Mutating a nanobody against a bacterial DUF1214 protein

An arginine, its positive charge set among aromatic side chains on neighbouring strands, distinguished the binding site on this bacterial DUF1214 domain-containing protein. Loops bearing further charged residues bordered the site. The binder was a nanobody, a single antibody domain with three variable loops (CDR1 to CDR3) on a conserved framework. All structures here were computed, and each outcome reflects a prediction about the interface rather than a measured affinity.

Target sequence: MALKMVGKGSQYAYATLAADGEPLDGAKNYRMRLPADAPAADFWSVTVYDPQTRSELQTGQPLPGRSSRDALVYNDDGSVDIVFGPDEPAQLATNWLQTVPGKGWFTLLRLYGPLEAWFDGTWKPGDVEAD

Starting nanobody: QVQLQESGGGLVQAGGSLRLSCAASGSTLKNNDVGWYRQAPGKQRELVAVIKRSFIYYADSVKGRFTISRDNAKNTVYLQMDSLRPEDTAVYYCNALIVGDEIGEYWGQGTQVTVSS

A model of the two together, with the target as the first chain:
């Protein structure tokens, strides 16, 4: 069987570490900025995972992910901040992905219908920054 | 080794229905991203639908006509295609992004769907 597919249906990137190089801690608050015009012709998603079970993180939220199809709060420049932490934040609650104290986590960004700006590196997701 | 096998394609008249199946072996599809893509001759592959847990996405061209679903007991994802049009003629591919010991993207070999007018 030929597995050679012309183009890819999606592209993804993941982060297991904060920008300072420390493992992502379920007890801390973090933010990841996606710059404006994320290069996904169809949609993008950000999902949080449990590195021990290698499955979606089990939290109080029914879905441990947010996507460009959700009613997210965008910044004035068109960028969007995804926020992570154990407790619902006072701001950006619609952009919040819950984490679990005592557990590590990682996040995965997937672009469906990836566009040229992904491949030439002119668009990149921001690092996961501790608050 | 993870393998995806599509089935259920065929020839159907416009207005008809088909149900595609994507059965996986070597890993579970539960809670992983599973999608259907299609490629018509001379065109780029396009996304048709994605399912992950309860999140579902459909391309605008198929909304209201196609339904993606999952049977975890059979480790199988389905694409019910109703009200088929000649423009739906394509090879349909199953795709899965599986988060297991390593993150991997897998493709099936494809199944032909031909819709005659």

Residues are numbered sequentially along each chain, not by an antibody convention. In the starting model, the target's Arg110 formed salt bridges with the nanobody's Asp33 and Glu105, donated a hydrogen bond to its Asn95 and lay against its Leu97. To one side, the nanobody's Leu47, Val50, Phe55 and Tyr57 gathered around the target's Phe43. To the other, CDR3 covered the target's Tyr12, Tyr14, Tyr49, Phe106 and Leu108. Each mutant was made from the running best, initially this starting design, and compared with it.

1. K52Y/L97Y caused a large decrease in predicted affinity. In CDR2, Lys52 had hydrogen-bonded to the target's Thr47 and Tyr49 and paired with its Glu56. In CDR3, Leu97 had rested against the target's Tyr12, Leu108 and Arg110. The mutant could not be placed reliably, so its contacts were unknown. Two rigid rings may have crowded positions that had held more flexible chains, and the starting design was kept.

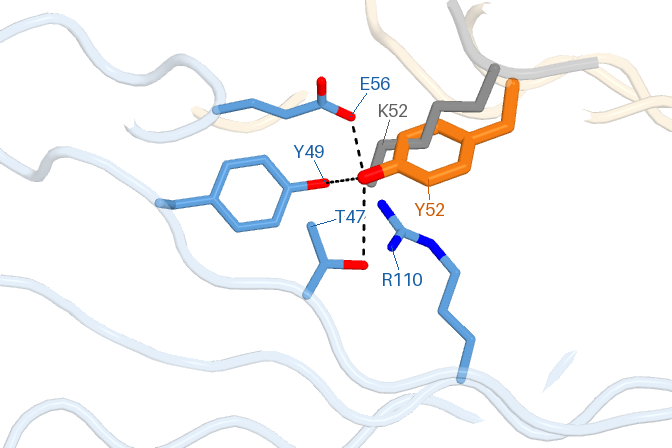
K52Y, with the old side chain in gray, the new one in orange, and target residues Thr47, Tyr49, Glu56 and Arg110 in blue. Throughout, dashed lines are the polar contacts of just the one model drawn; the description keeps to bonds found in a majority of the models.

2. R53S/E105T was computed to be favorable. Arg53 in CDR2 had formed a salt bridge with the target's Glu56, hydrogen-bonded to the backbone of its Pro62 and touched its Pro64; serine kept only a hydrogen bond to Glu56. Glu105 in CDR3 had bonded to the target's Ser10 and Arg110, whereas threonine lay against the target's Tyr12. Long charged side chains are costly to immobilize and strip of water, which may explain why these salt bridges were dispensable. Neither mutation could be credited alone, and both entered the running best.

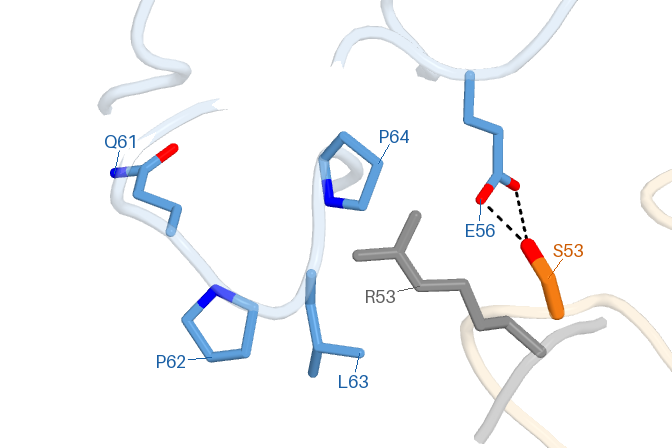
R53S beside target residues Glu56, Gln61, Pro62, Leu63 and Pro64.

3. With N32Q/D101N, predicted affinity increased. Position 32 in CDR1 had no persistent contact with the target as either asparagine or glutamine. Asp101 in CDR3, originally paired with the target's Arg54, only grazed it in the running best, as did the neutral asparagine that replaced it. The contacts did not explain the gain, but both mutations were carried forward.

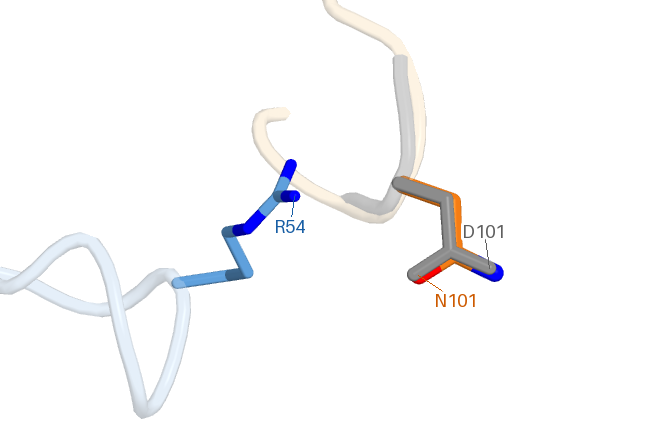
D101N near the target's Arg54.

4. K52M/L97V was computed to be strongly unfavorable. Lys52, which by now hydrogen-bonded to the target's Ser45 and Thr47, gave way to a methionine lying against the target's Phe43. The shorter Val97 still touched the target's Arg110 but no longer reached its Tyr12 or Leu108, and the nanobody's Ile103 also lost Leu108. In this setting, the new nonpolar contact apparently did not offset the lost bonds and packing. The running best was unchanged.

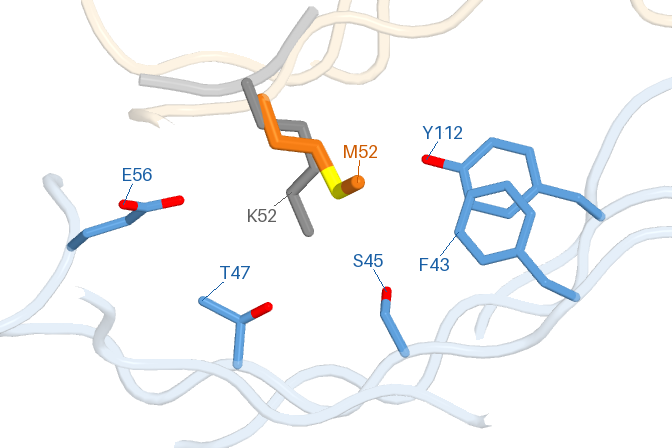
K52M among target residues Phe43, Ser45, Thr47, Glu56 and Tyr112.

5. Predicted affinity fell sharply with K30S/L97V, and the mutant was set aside. Lys30 in CDR1 had made no lasting contact with the target, whereas Leu97 had spanned the target's Tyr12, Leu108 and Arg110. No trustworthy binding mode emerged. Shortening residue 97 was the more obvious suspect in this background, although an indirect effect of Ser30 on its loop could not be excluded.

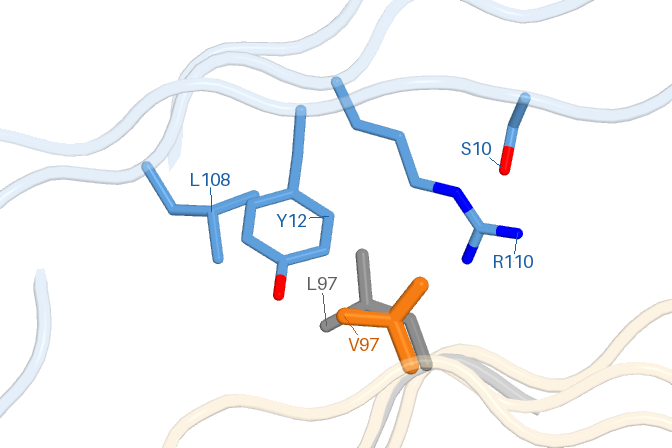
L97V with target residues Ser10, Tyr12, Leu108 and Arg110.

6. L97I/T105N also produced a large predicted decrease and was not retained. Isoleucine, which branches nearer the backbone than leucine, kept the target's Tyr12 and Arg110 but missed its Leu108. Asn105 only brushed the Tyr12 ring against which threonine had rested. Both mutations thinned the nonpolar contact on this side of the site, and either might have contributed.

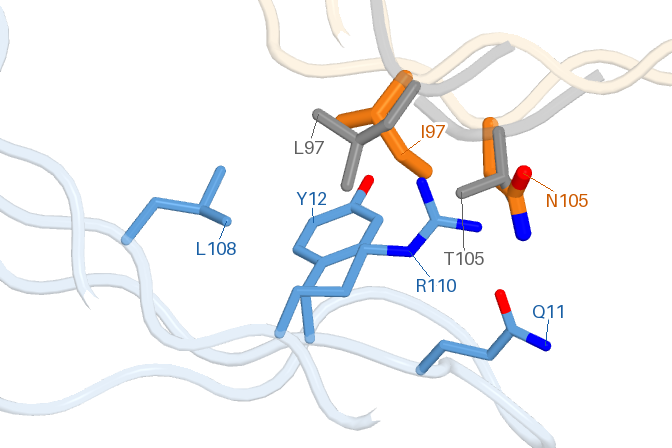
L97I/T105N next to target residues Gln11, Tyr12, Leu108 and Arg110.

7. For Y57Q/G104I, the computed effect was highly unfavorable. Tyr57 in CDR2 had lain against the target's Phe43 and Arg69; glutamine still touched Phe43 and hydrogen-bonded to Arg69. In CDR3, Ile104 made no more than the glancing contact with the target's Tyr12 that glycine had made. A hydrogen bond may have been a poor exchange for the tyrosine's broad face, or isoleucine may have strained a backbone suited to glycine. Neither mutation was kept.

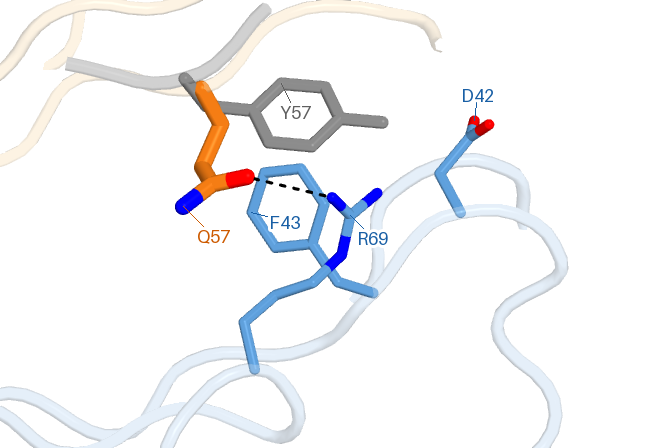
Y57Q beside target residues Asp42, Phe43 and Arg69.

8. Y57R/N95Q greatly decreased predicted affinity, leaving the running best in place. The mutations replaced the ring that had met the target's Phe43 and Arg69 and lengthened the CDR3 amide that had bonded to its Arg110. The model gave no dependable placement. Arginine at 57 could have been repelled by Arg69, while glutamine at 95 could have overshot its partner.

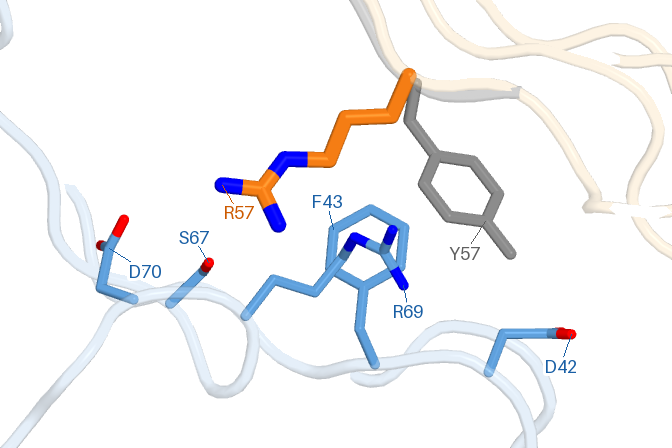
Y57R, laid onto the earlier design's pose, with target residues Asp42, Phe43, Ser67, Arg69 and Asp70.

9. Y57F/N95F was likewise computed to be very unfavorable and was discarded. Position 57 kept a ring of the kind that had met the target's Phe43 and Arg69, losing only its hydroxyl. Position 95 exchanged the small amide that had bonded to the target's Arg110 for a bulky hydrocarbon. The complex was too uncertain to interpret. Crowding at 95 was plausible, but a role for the missing hydroxyl remained possible.

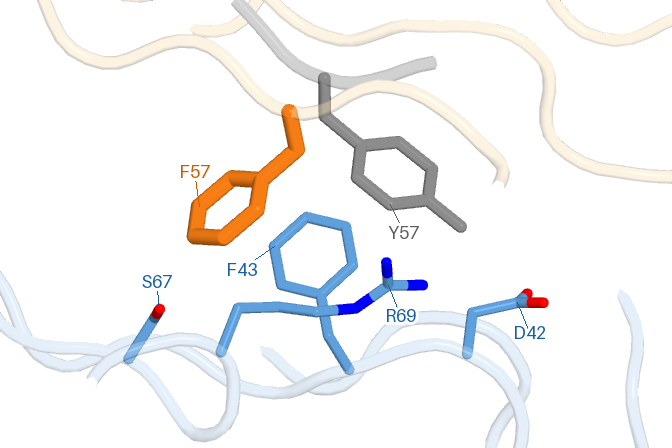
Y57F near target residues Asp42, Phe43, Ser67 and Arg69.

10. A steep drop in predicted affinity followed V50I/V99L. Ile50 in CDR2 touched the target's Tyr112, as valine had. Leu99 in CDR3 kept the target's Tyr49 but traded its Phe106 for its Arg54. Elsewhere, the nanobody's Ser54 gained contact with the target's Leu63, while framework Leu47 lost the target's Phe43. These shifts suggested that the extra bulk had displaced the nanobody, and both valines stayed.

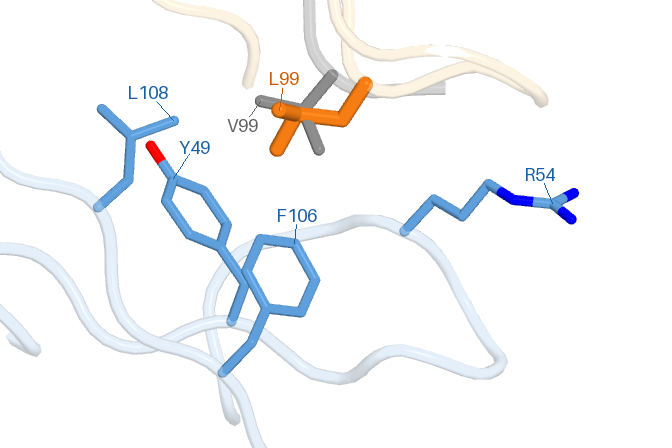
V99L among target residues Tyr49, Arg54, Phe106 and Leu108.

11. N95T/L97K proved strongly unfavorable in the computation and was not adopted. Asn95 and Leu97 had both contacted the target's Arg110, and the mutant settled into no credible pose. Lysine would have brought a positive charge close to that arginine and to the target's nonpolar Leu108, a likely penalty. Threonine might also have been too short to replace the asparagine's hydrogen bond.

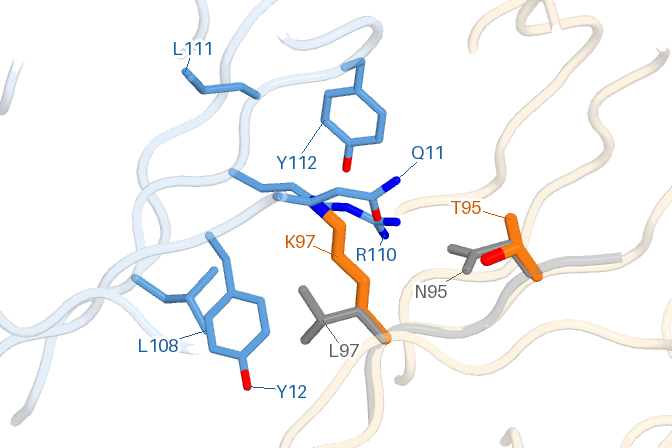
N95T/L97K, laid onto the earlier design's pose, with target residues Tyr12, Leu108, Arg110 and Tyr112.

12. K52M/L97V/N101D lowered predicted affinity by a wide margin. Met52 again exchanged hydrogen bonds to the target's Ser45 and Thr47 for contact with its Phe43. Val97 touched the target's Tyr12 and Arg110 but not its Leu108, and framework Trp107 picked up the target's Met5. Asp101, like asparagine, only skimmed the target's Arg54. Restoring this charge therefore did not rescue the pair from mutant 4, and the running best stood.

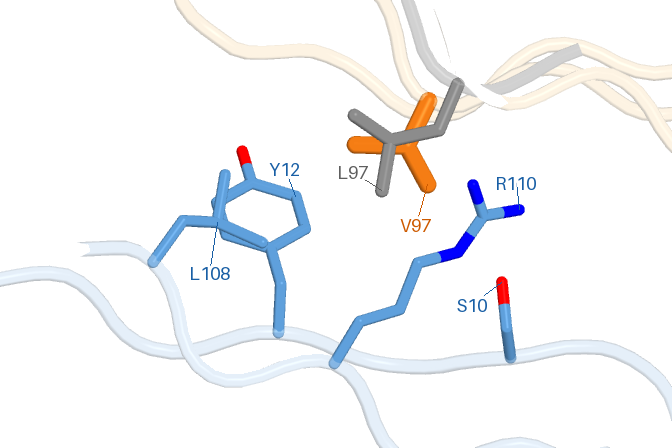
L97V in this mutant, alongside target residues Ser10, Tyr12, Leu108 and Arg110.

13. K52M/F55D/L97V increased predicted affinity. In CDR2, Phe55 had lain against the target's Phe43; aspartate instead formed a salt bridge with the target's Arg69, while Met52 left its polar partners for Phe43. Val97 touched the target's Tyr12 and made a backbone hydrogen bond to its Arg110. The gain came despite the nanobody's Leu47 losing Phe43, its Asn95 losing Arg110, and its Asp33 approaching the like charge of the target's Glu56. Because this mutant differed from mutant 4 only by F55D, that mutation accounted for the reversal in this background. Plausibly, aspartate anchored the loop while methionine took over the ring's nonpolar role. All three mutations joined the running best.

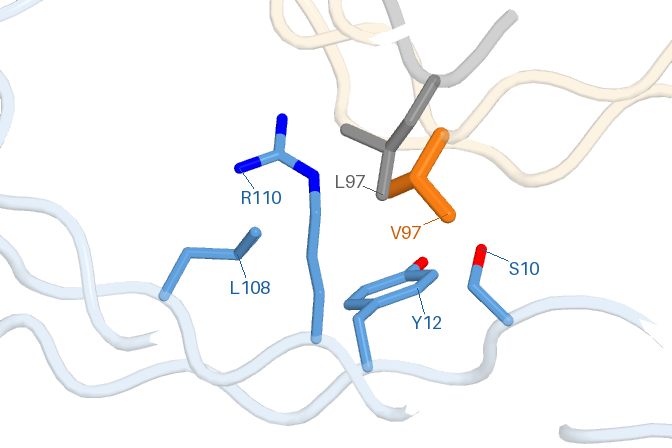
L97V in this mutant, shown with target residues Ser10, Tyr12, Leu108 and Arg110.

14. M52E/V97L/N101E was computed to be markedly unfavorable. Glu52 gave up the target's Phe43 for hydrogen bonds to its Ser45 and Tyr112. Leu97 regained the target's Leu108, and Glu101 made a backbone hydrogen bond with its Arg54. The nanobody's Asn95 recovered its bond to the target's Arg110 and Ile103 gained the target's Phe106, although Asp33 no longer nestled against Arg110. The added contacts were not enough, perhaps because a charge at 52 was costly to bury near Phe43 and the already acidic Asp33. The mutations were dropped.

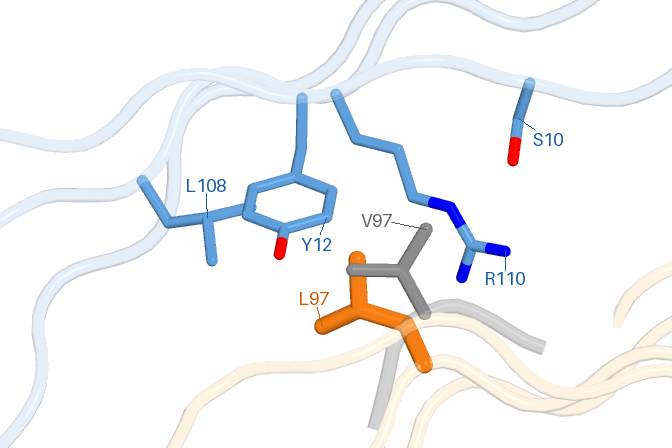
V97L against target residues Ser10, Tyr12, Leu108 and Arg110.

15. With D33N/I56T/N101Q, predicted affinity decreased greatly, so the running best remained. Asp33 in CDR1 had formed a salt bridge with the target's Arg110 and a hydrogen bond to its Tyr112. The nanobody's Ile56 and Asn101 had made only marginal contact with the target's Arg69 and Arg54, respectively. The mutant's orientation was unresolved. Loss of the charge at 33 was the likeliest cause, though it was not tested alone.

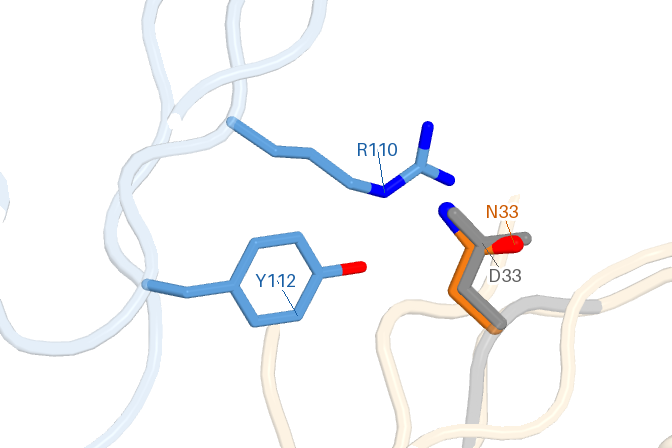
D33N, laid onto the earlier design's pose, with target residues Arg110 and Tyr112.

16. The computed effect of D33E/V99L was severely unfavorable, and neither mutation was retained. Glutamate preserved the charge that had paired with the target's Arg110 but extended its reach. Leucine enlarged the valine that had fitted against the target's Tyr49 and Phe106. No convincing complex was obtained. Charge alone may not have sufficed at 33, but V99L had also appeared in unfavorable mutant 10 and could have been responsible.

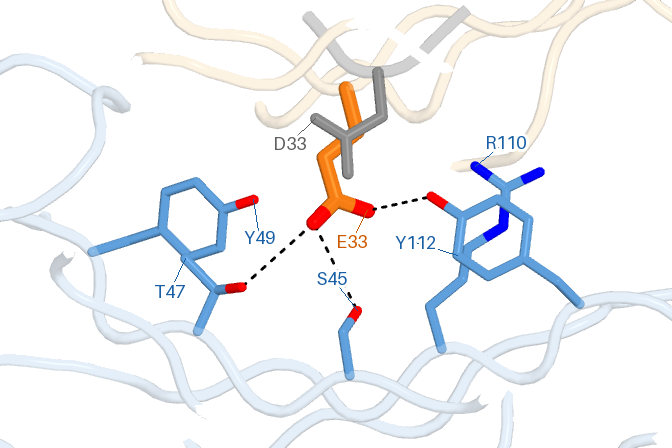
D33E among target residues Ser45, Thr47, Tyr49, Arg110 and Tyr112.

The best design overall was mutant 13, which carried N32Q/K52M/R53S/F55D/L97V/D101N/E105T. Its interface was modelled with confidence, and its predicted affinity was far higher than that of the starting nanobody.

Final nanobody: QVQLQESGGGLVQAGGSLRLSCAASGSTLKNQDVGWYRQAPGKQRELVAVIMSSDIYYADSVKGRFTISRDNAKNTVYLQMDSLRPEDTAVYYCNAVIVGNEIGTYWGQGTQVTVSS

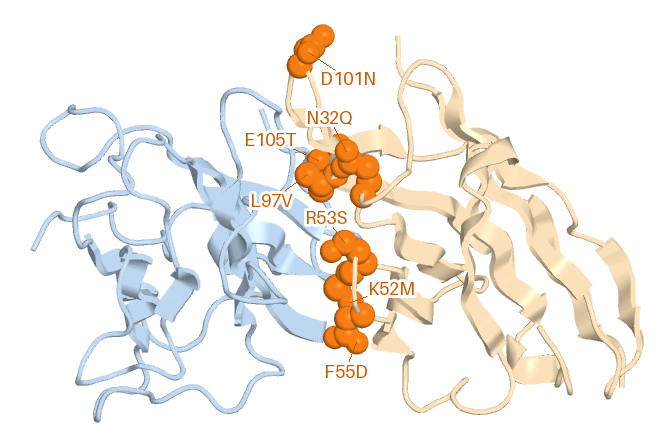
The final complex, with the target in pale blue, the nanobody in pale orange, and side chains that differ from the start as orange spheres.

The predictions favored short acidic side chains facing two of the target's arginines: Asp33 at Arg110 and, in the company of Met52 and Val97, Asp55 at Arg69. The target's Phe43 and Tyr112 were best covered by the nanobody's Leu47, Val50, Met52 and Tyr57, and a small serine at 53 sufficed for the target's Glu56. In CDR3, the favored side chains were compact and nonpolar: Val97 and Ile103 at the target's Tyr12, with Ile103 also reaching its Tyr14 and Leu108, and Val99 at its Tyr49 and Phe106. Leucine or valine could serve at 97, depending on the CDR2 sequence.

The predictions argued against a ring or positive charge at 97, extra bulk at 50 or 99, a ring or acid at 52, and replacement of Asp33, Tyr57 or Asn95. Because the mutations came in groups, these cautions applied to the combinations tried, and an extra salt bridge or hydrogen bond was no guarantee of higher predicted affinity.